User: The target is a YHS domain-containing protein from Alphaproteobacteria.

Target sequence: MNMFKTVVSAAFVSVGLATSALAAGVEINASSTGLALQGYDPVAYFTEGAPTKGDWQITTTYDDATYRFASKEHKELFEADPQAYLPAYGGYCAFGAAMGFKFDGDPSYWRIVDDKLYLNLSQSIQQRWEGDIPGFITQADGNWTNIALEDPAALLGQ

Starting nanobody, numbered sequentially along the chain: QVQLVESGGGLVQTGGSLRLSCAASGRTDDIIRVGWFRQAPGKEREFVSSIILLADLTFYANSVKGRFTISRDNAKNTVYLQMNSLKAEDTAVYYCAARVTPGRRGRDPSSYSYWGQGTQVTVSS

In silico complex, binder last:
């Protein structure tokens, strides 16, 4: 039983549950203008094996975030199956998600594991994450159900 | 288990500086956040500063912002509190604390699992 409509009750987690926050900037790591992945091409990690900047003129919007692509072919691949190319945890740091935070994933610190793209915030964090990839993925997956819709700033505990 | 040891306290005149150290040992990789707290006689323990180690993201109480700087040395498993422009109101026992779980309430002492024994800072006129 829930009181998301006009009902107010003693169970006060109030209005935030039925009204999804805008995905860009909350569930998806995006700039204030909605740009995901700092403009890096999510498809290029899979086709080129390298972080590749997208062209500002070759874009699509998915879940209110803007993705850039290095080519029209990459844009078409993404549009045909976005879930094949989207980074885990909305493009936030994978190690950070395992620790209960939503820090920016850095497009330069990436790895594909079981056909899924993961980003980390720095070289040292990438190295720590690589020390137990299955363990940190399990922990981040568990945390994600609780933090996906939380404002990144709220998770800092200040 | 995590152990914390503070050092660097002492007597200093108003306007002076001190650097506190918090040396961590044991399962230091489990530490998510380190906080500095202080307690003056007759007052409750209050938040001073903290750092989220993952991102070197720092936080300060309004009363110390601009005067105190928290930092760390990963190689030594040590967190520092540089205290400048000290005032009489900064006189207290300073504690470092470590949090090994994710979550909110980073300013709340009850959310920290491990504590040092404290170091006295006395600021005289």
């Amino acid at each position: 039983m829930n009181m998301f409509k006009t009902v107010v009750s003693a169970a006060f987690v109030s209005v935030g549950l039925a009204t999804s926050a805008l995905a860009a900037g909350v569930e998806i790591n995006a700039s204030s203008t909605g740009l995901a992945l700092q403009g890096y091409d999510p498809v290029a990690y899979f086709t080129e094996g390298a972080p590749t900047k997208g062209d500002w003129q070759i874009t699509t919007t998915y879940d209110d975030a803007t993705y850039r692509f290095a080519s029209k072919e990459h844009k078409e691949l993404f549009e045909a199956d976005p879930q094949a190319y989207l980074p885990a945890y909305g493009g936030y740091c994978a190690f950070g998600a395992a620790m209960g935070f939503k820090f920016d994933g850095d497009p330069s610190y990436w790895r594909i594991v079981d056909d899924k793209l993961y980003l980390n915030l720095s070289q040292s964090i990438q190295q720590r994450w690589e020390g137990d990839i299955p363990g940190f993925i399990t922990q981040a997956d568990g945390n994600w159900t609780n933090i996906a819709l939380e404002d990144p700033a709220a998770l800092l505990g200040q | 288990q995590v152990q914390l040891v503070e050092s660097g306290g002492g007597l200093v005149q108003t306007g002076g500086s001190l650097r506190l150290s918090c040396a961590a040992s044991g399962r230091t990789d489990d530490i998510i956040r380190v906080g500095w707290f202080r307690q003056a006689p007759g007052k409750e323990r209050e938040f001073v500063s903290s750092i989220i180690l993952l991102a070197d993201l720092t936080f300060y109480a309004n009363s110390v912002k601009g005067r105190f700087t928290i930092s760390r040395d990963n190689a030594k498993n040590t967190v520092y509190l540089q205290m400048n422009s000290l005032k009489a109101e900064d006189t207290a026992v300073y504690y470092c604390a470590a949090r090994v779980t994710p979550g909110r309430r980073g300013r709340d002492p009850s959310s920290y699992s491990y504590w040092g024994q404290g170091t006295q800072v006395t600021v005289s006129s």

Reply: All structures and binding effects discussed here are computed, not measured.

User: What do Asp29→Asn, Asp30→Tyr and Leu54→Ile do to the nanobody?

Reply: Predicted affinity is higher, and this variant becomes the reference. In CDR1, Asp30 had no steady contact, whereas Tyr30 hydrogen-bonds to target Asp132 and lies against Phe136 and Gln139. Asn29 loses the backbone hydrogen bond that Asp29 made to target Arg128. In CDR2, Ile54 stays in a hydrophobic pocket, trading target Met99 for Phe101. The tyrosine is a plausible source of the gain, but this round cannot separate the mutations.

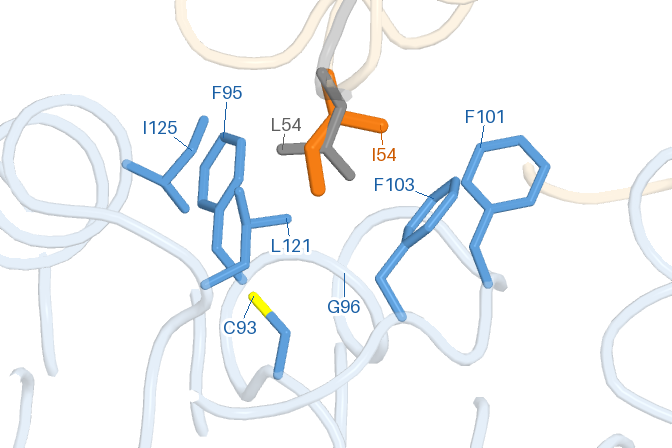
Leu54→Ile near target Phe95, Phe101, Phe103 and Ile125, with the old side chain gray, the new one orange and target residues blue. Only one of the repeated predictions is pictured each time, with dashes for its possible hydrogen bonds; a bond that most other predictions lack is treated as absent in the text.

User: What about Ile31→Leu, Ser50→Gly and Phe59→Met?

Reply: The calculation strongly disfavors them and finds no reliable binding pose. Ile31 and Ser50 only grazed the target, while Phe59 rested against target Gln158. Losing that ring or loosening the strand with glycine might be responsible.

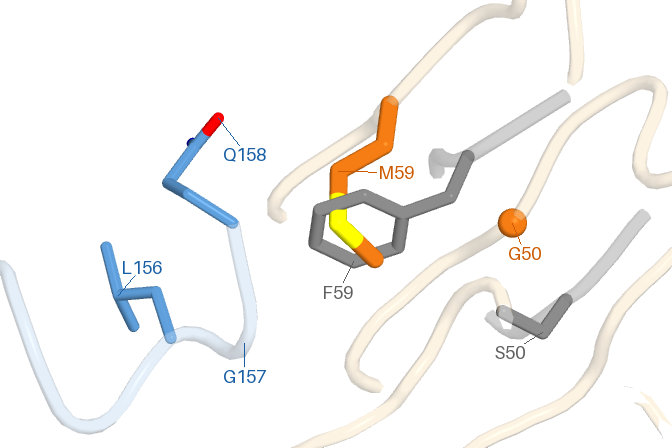
Phe59→Met and Ser50→Gly beside target Leu156, Gly157 and Gln158.

User: And Ile52→Lys, Leu57→Tyr and Gly106→His?

Reply: Computed binding drops sharply, leaving the pose uncertain. Ile52 touched target Phe101, Leu57 touched Phe103 and Leu156, and Gly106 made little contact. A charge and a larger ring may fit poorly on this hydrophobic surface.

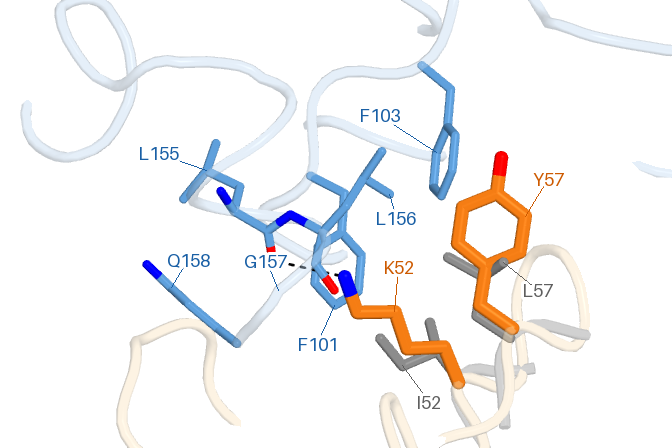
Ile52→Lys and Leu57→Tyr near target Phe101, Phe103 and Leu156.

User: How do Ile32→Phe, Arg33→Trp and Gly106→Ser fare?

Reply: Predicted affinity is much lower, and the nanobody cannot be placed reliably. Ile32 sat against target Met99 and Phe101, and Arg33 hydrogen-bonded to Gln158. Two bulky rings could crowd these sites and sacrifice that bond.

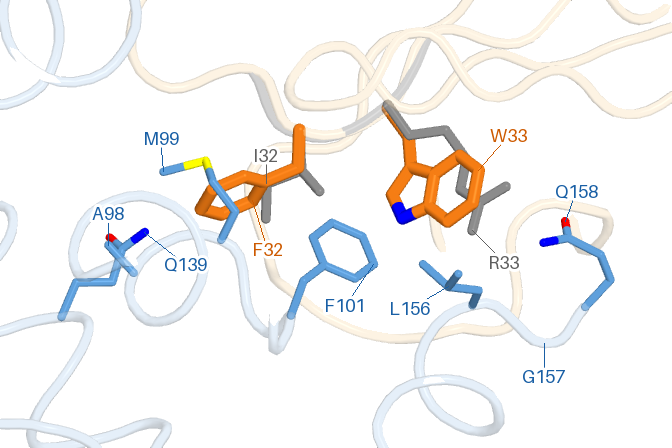
Ile32→Phe and Arg33→Trp, overlaid on the reference pose near target Met99, Phe101 and Gln158.

User: What happens with Tyr30→Ser, Ile54→Asp and Leu57→Ile?

Reply: They are expected to reduce affinity greatly, and no dependable pose emerges. Aspartate would bring a charge into the pocket lined by target Phe95, Phe101, Phe103, Leu121 and Ile125, which is usually costly. Serine is also probably too short to replace Tyr30's contacts.

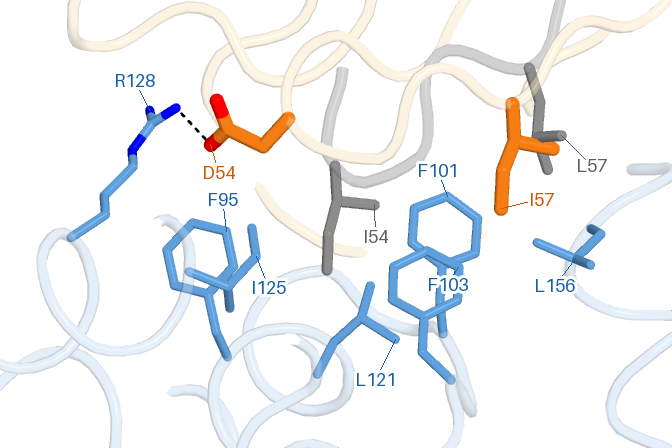
Ile54→Asp and Leu57→Ile near target Phe95, Phe103, Ile125 and Leu156.

User: And Tyr30→Thr, Ile52→Met and Arg104→Ser?

Reply: This set is heavily disfavored by the calculation, with the binding mode unresolved. Serine cannot reproduce the salt bridge from CDR3's Arg104 to target Glu150. The tyrosine ring goes too, and the contact with target Phe101 may change, so the cause is ambiguous.

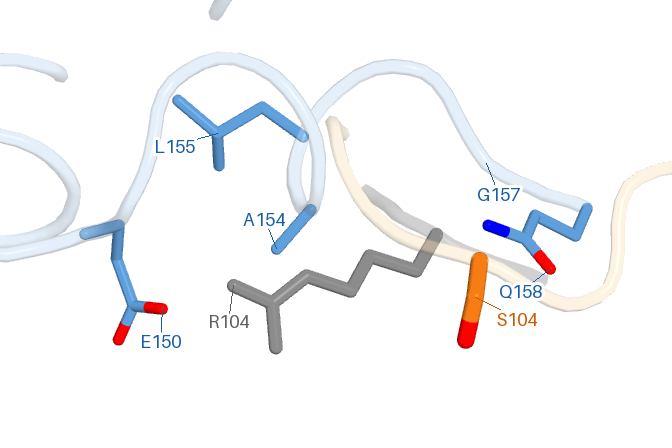
Arg104→Ser near target Glu150, Ala154 and Gly157.

User: What does Arg107→Gly do alone?

Reply: Computed binding goes up, making this the new reference. Arg107 lay against target Gln158, which glycine hardly reaches. However, nanobody Phe47 now meets Gln158, Arg33 hydrogen-bonds to the target's Gly157 backbone, and Ile52 reaches Leu156, although Leu57 and Arg104 lose some contact. Removing the long side chain may let the target's C-terminal tail settle closer.

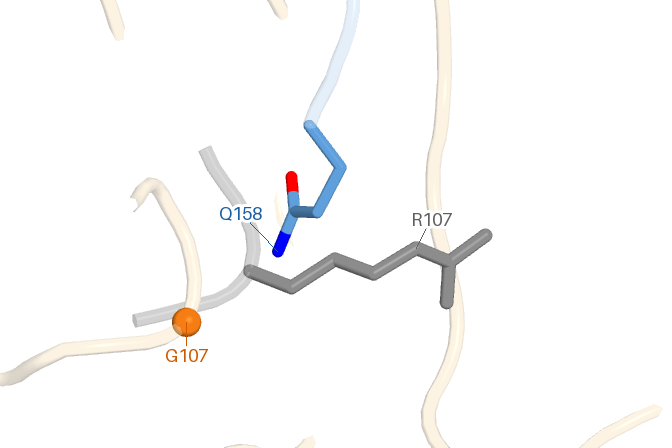
Arg107→Gly beside target Gln158.

User: And Ile31→Met?

Reply: Predicted affinity is essentially unchanged, so the reference keeps isoleucine. Both side chains merely brush target Met99, which suggests this position contributes little directly.

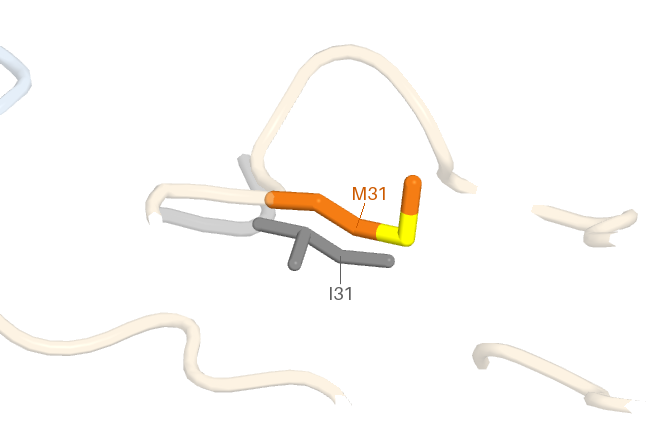
Ile31→Met, with no target residue close enough to be drawn.

User: What about Tyr30→His?

Reply: Predicted affinity is lower. Histidine keeps the contact with target Phe136 but loses Gln139 and the hydrogen bond to Asp132. Despite small gains elsewhere, this single mutation suggests that tyrosine's longer reach and hydroxyl matter.

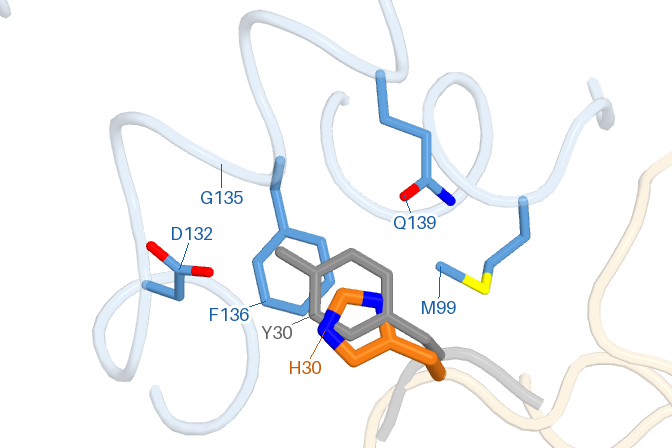
Tyr30→His near target Asp132, Phe136 and Gln139.

User: How about Asn29→Ser, Phe59→Val and Arg105→Tyr?

Reply: Computed binding goes down. Ser29 skims the target much as asparagine did, but Val59 loses phenylalanine's contacts with target Gly157 and Gln158, and Tyr105 makes no steady contact. Nanobody Arg33 and Phe47 also release that tail, so the ring at 59 may help hold it in place.

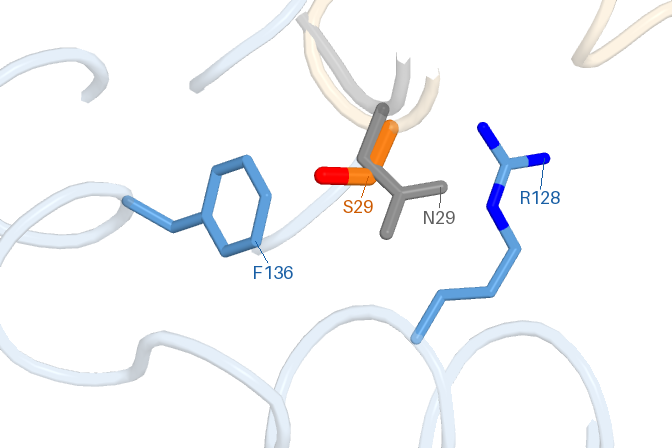
Asn29→Ser near target Arg128 and Phe136.

User: And Ile52→Tyr, Phe59→Leu and Arg105→Phe?

Reply: A large loss of affinity is predicted, without a trustworthy pose. Ile52 fitted against target Phe101 and Leu156, where tyrosine may be too large. Leucine also removes the ring beside the target's tail, while Arg105 had little contact to lose.

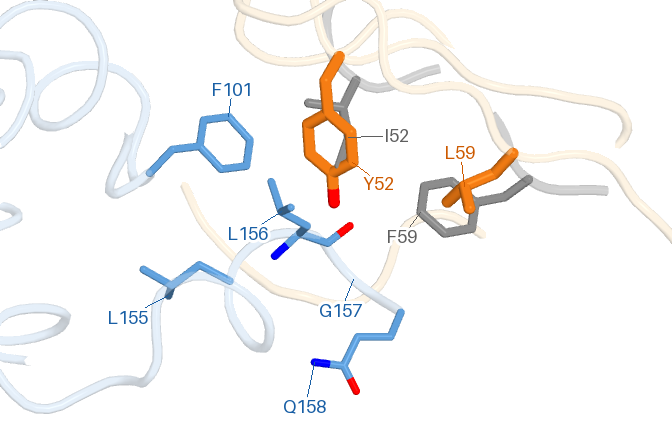
Ile52→Tyr and Phe59→Leu near target Phe101, Leu156 and Gln158.

User: What does Ile52→Pro do by itself?

Reply: The calculation strongly disfavors it and cannot settle on a pose. Proline offers less reach toward target Phe101 and Leu156, and it removes a backbone NH. Either poorer packing or a distorted CDR2 could explain the result.

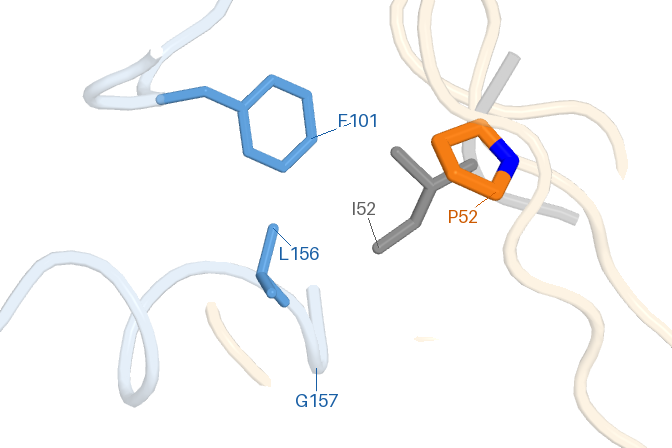
Ile52→Pro near target Phe101, Leu156 and Gly157.

User: What about Ile32→Leu, Arg33→His and Ile52→Thr?

Reply: Computed binding falls steeply, and the pose is again uncertain. Histidine is probably too short for Arg33's hydrogen bonds to target Gly157 and Gln158. Meanwhile, leucine changes the shape facing target Met99 and Phe101, and threonine adds polarity to a hydrophobic contact.

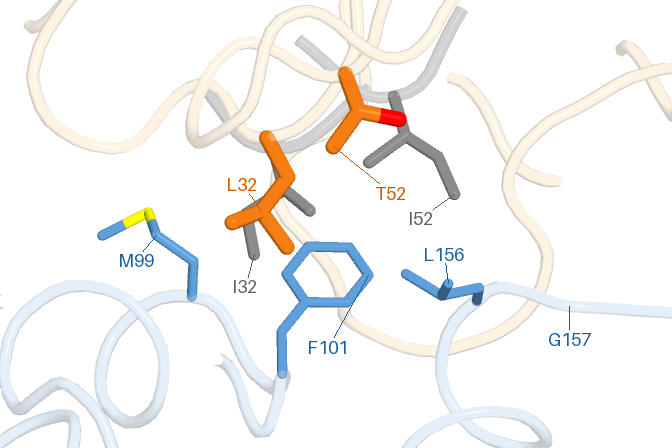
Ile32→Leu and Ile52→Thr near target Met99, Phe101 and Leu156.

User: And Ile31→Met, Ile54→Met and Arg99→Thr?

Reply: These are expected to enhance affinity, and all three enter the reference. Met54 retains target Phe95, Phe103 and Ile125, while exchanging Phe101 for Gly96 and Met99. Its flexible chain may follow the pocket better. Met31 remains peripheral, and nanobody position 99 has no steady target contact before or after. An indirect effect of Thr99 is possible, so Met54 cannot take sole credit.

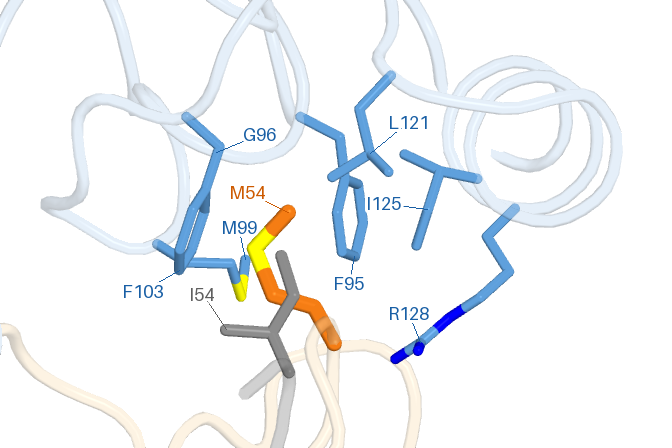
Ile54→Met near target Phe95, Gly96, Met99, Phe103 and Ile125.

User: What happens with Met54→Phe?

Reply: Predicted affinity is much lower. Phenylalanine keeps methionine's neighbors and adds target Phe101 and Leu121, so the contacts do not explain the loss. A rigid ring may strain a pocket that accepts aliphatic chains.

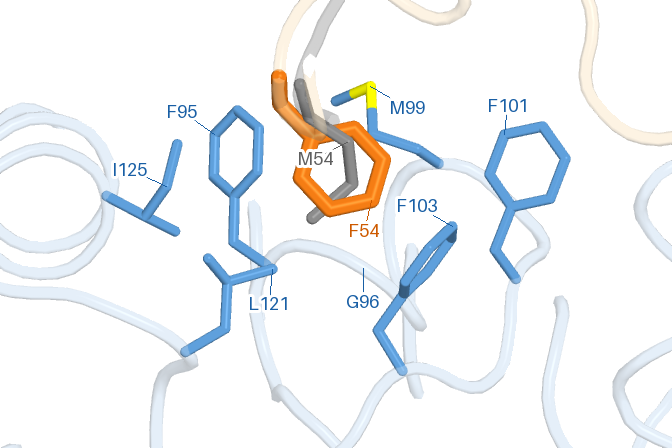
Met54→Phe among target Phe95, Met99, Phe101, Phe103, Leu121 and Ile125.

User: How do Tyr30→Ser, Arg104→Tyr and Gly107→Tyr fare?

Reply: They are disfavored by the calculation. Ser30 loses all of tyrosine's steady contacts. Tyr104 gives up the salt bridge to target Glu150 and a backbone hydrogen bond with Gln158, and Tyr107 only grazes Gly157. Nanobody Arg33 and Ser50 lose hydrogen bonds to the tail as well, so both edges of the interface appear weakened.

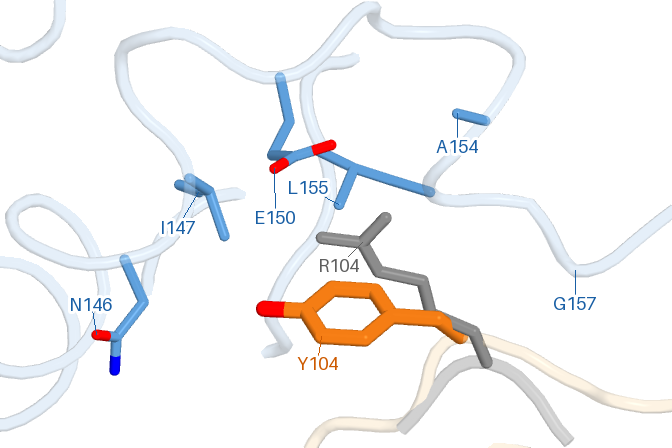
Arg104→Tyr near target Glu150, Leu155 and Gly157.

User: And Met54→Lys, Arg104→Tyr and Arg105→Lys?

Reply: Computed binding goes down drastically, with no credible pose. Lys54 would place a charge in the hydrophobic pocket, and Tyr104 cannot form the salt bridge to target Glu150. Lys105 is a conservative swap at a marginal contact. The previous round kept a pose with Tyr104, so Lys54 is the likelier cause of the collapse.

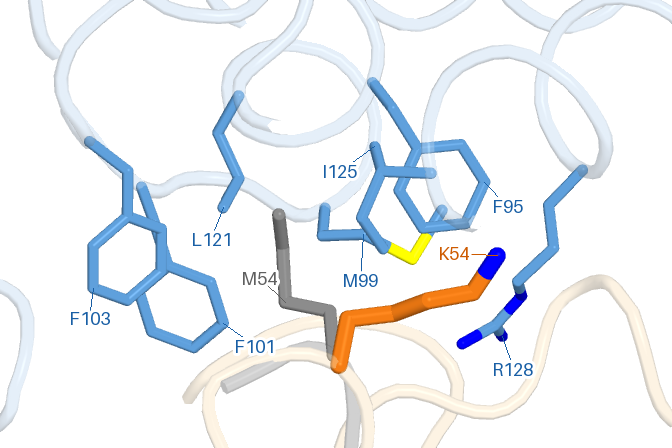
Met54→Lys, overlaid on the reference pose near target Phe95, Met99, Phe103 and Ile125.

User: Which design is best overall, and what does this target want?

Reply: The best carries Asp29→Asn, Asp30→Tyr, Ile31→Met, Leu54→Met, Arg99→Thr and Arg107→Gly. Its predicted affinity is far higher than the starting nanobody's, and its interface is modelled with confidence.

Its sequence is: QVQLVESGGGLVQTGGSLRLSCAASGRTNYMIRVGWFRQAPGKEREFVSSIILMADLTFYANSVKGRFTISRDNAKNTVYLQMNSLKAEDTAVYYCAATVTPGRRGGDPSSYSYWGQGTQVTVSS

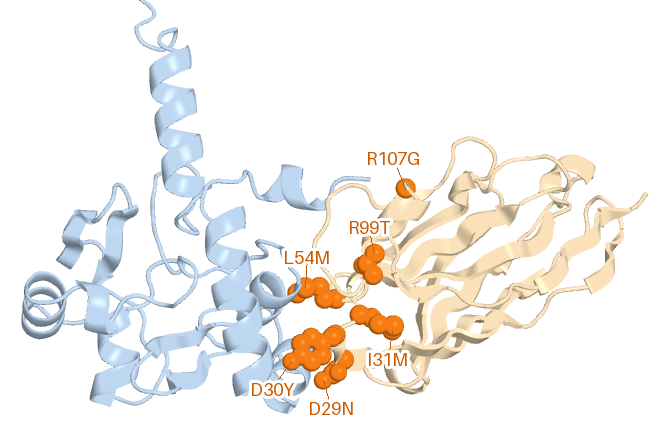
The whole final complex, with the target pale blue, the nanobody pale orange and side chains that differ from the start as orange spheres.

The predictions favor an aliphatic core. Nanobody Met54 fills the pocket around target Phe95, Met99, Phe103 and Ile125, while Ile32, Ile52 and Leu57 cover the neighboring surface formed by target Met99, Phe101, Phe103 and Leu156.

At one edge, they favor Tyr30, whose hydroxyl reaches target Asp132 and whose ring meets Phe136. At the other, they favor keeping Arg104 for target Glu150, with Arg33, Phe47, Ser50 and Phe59 around the target's tail and a glycine at 107.

The calculations argue against phenylalanine at nanobody position 54, proline at 52 and histidine at 30. Charges in the core, other replacements of Ile32 or Ile52, and loss of Arg33, Phe59 or Arg104 also look unfavorable, though that evidence comes only from combined mutations.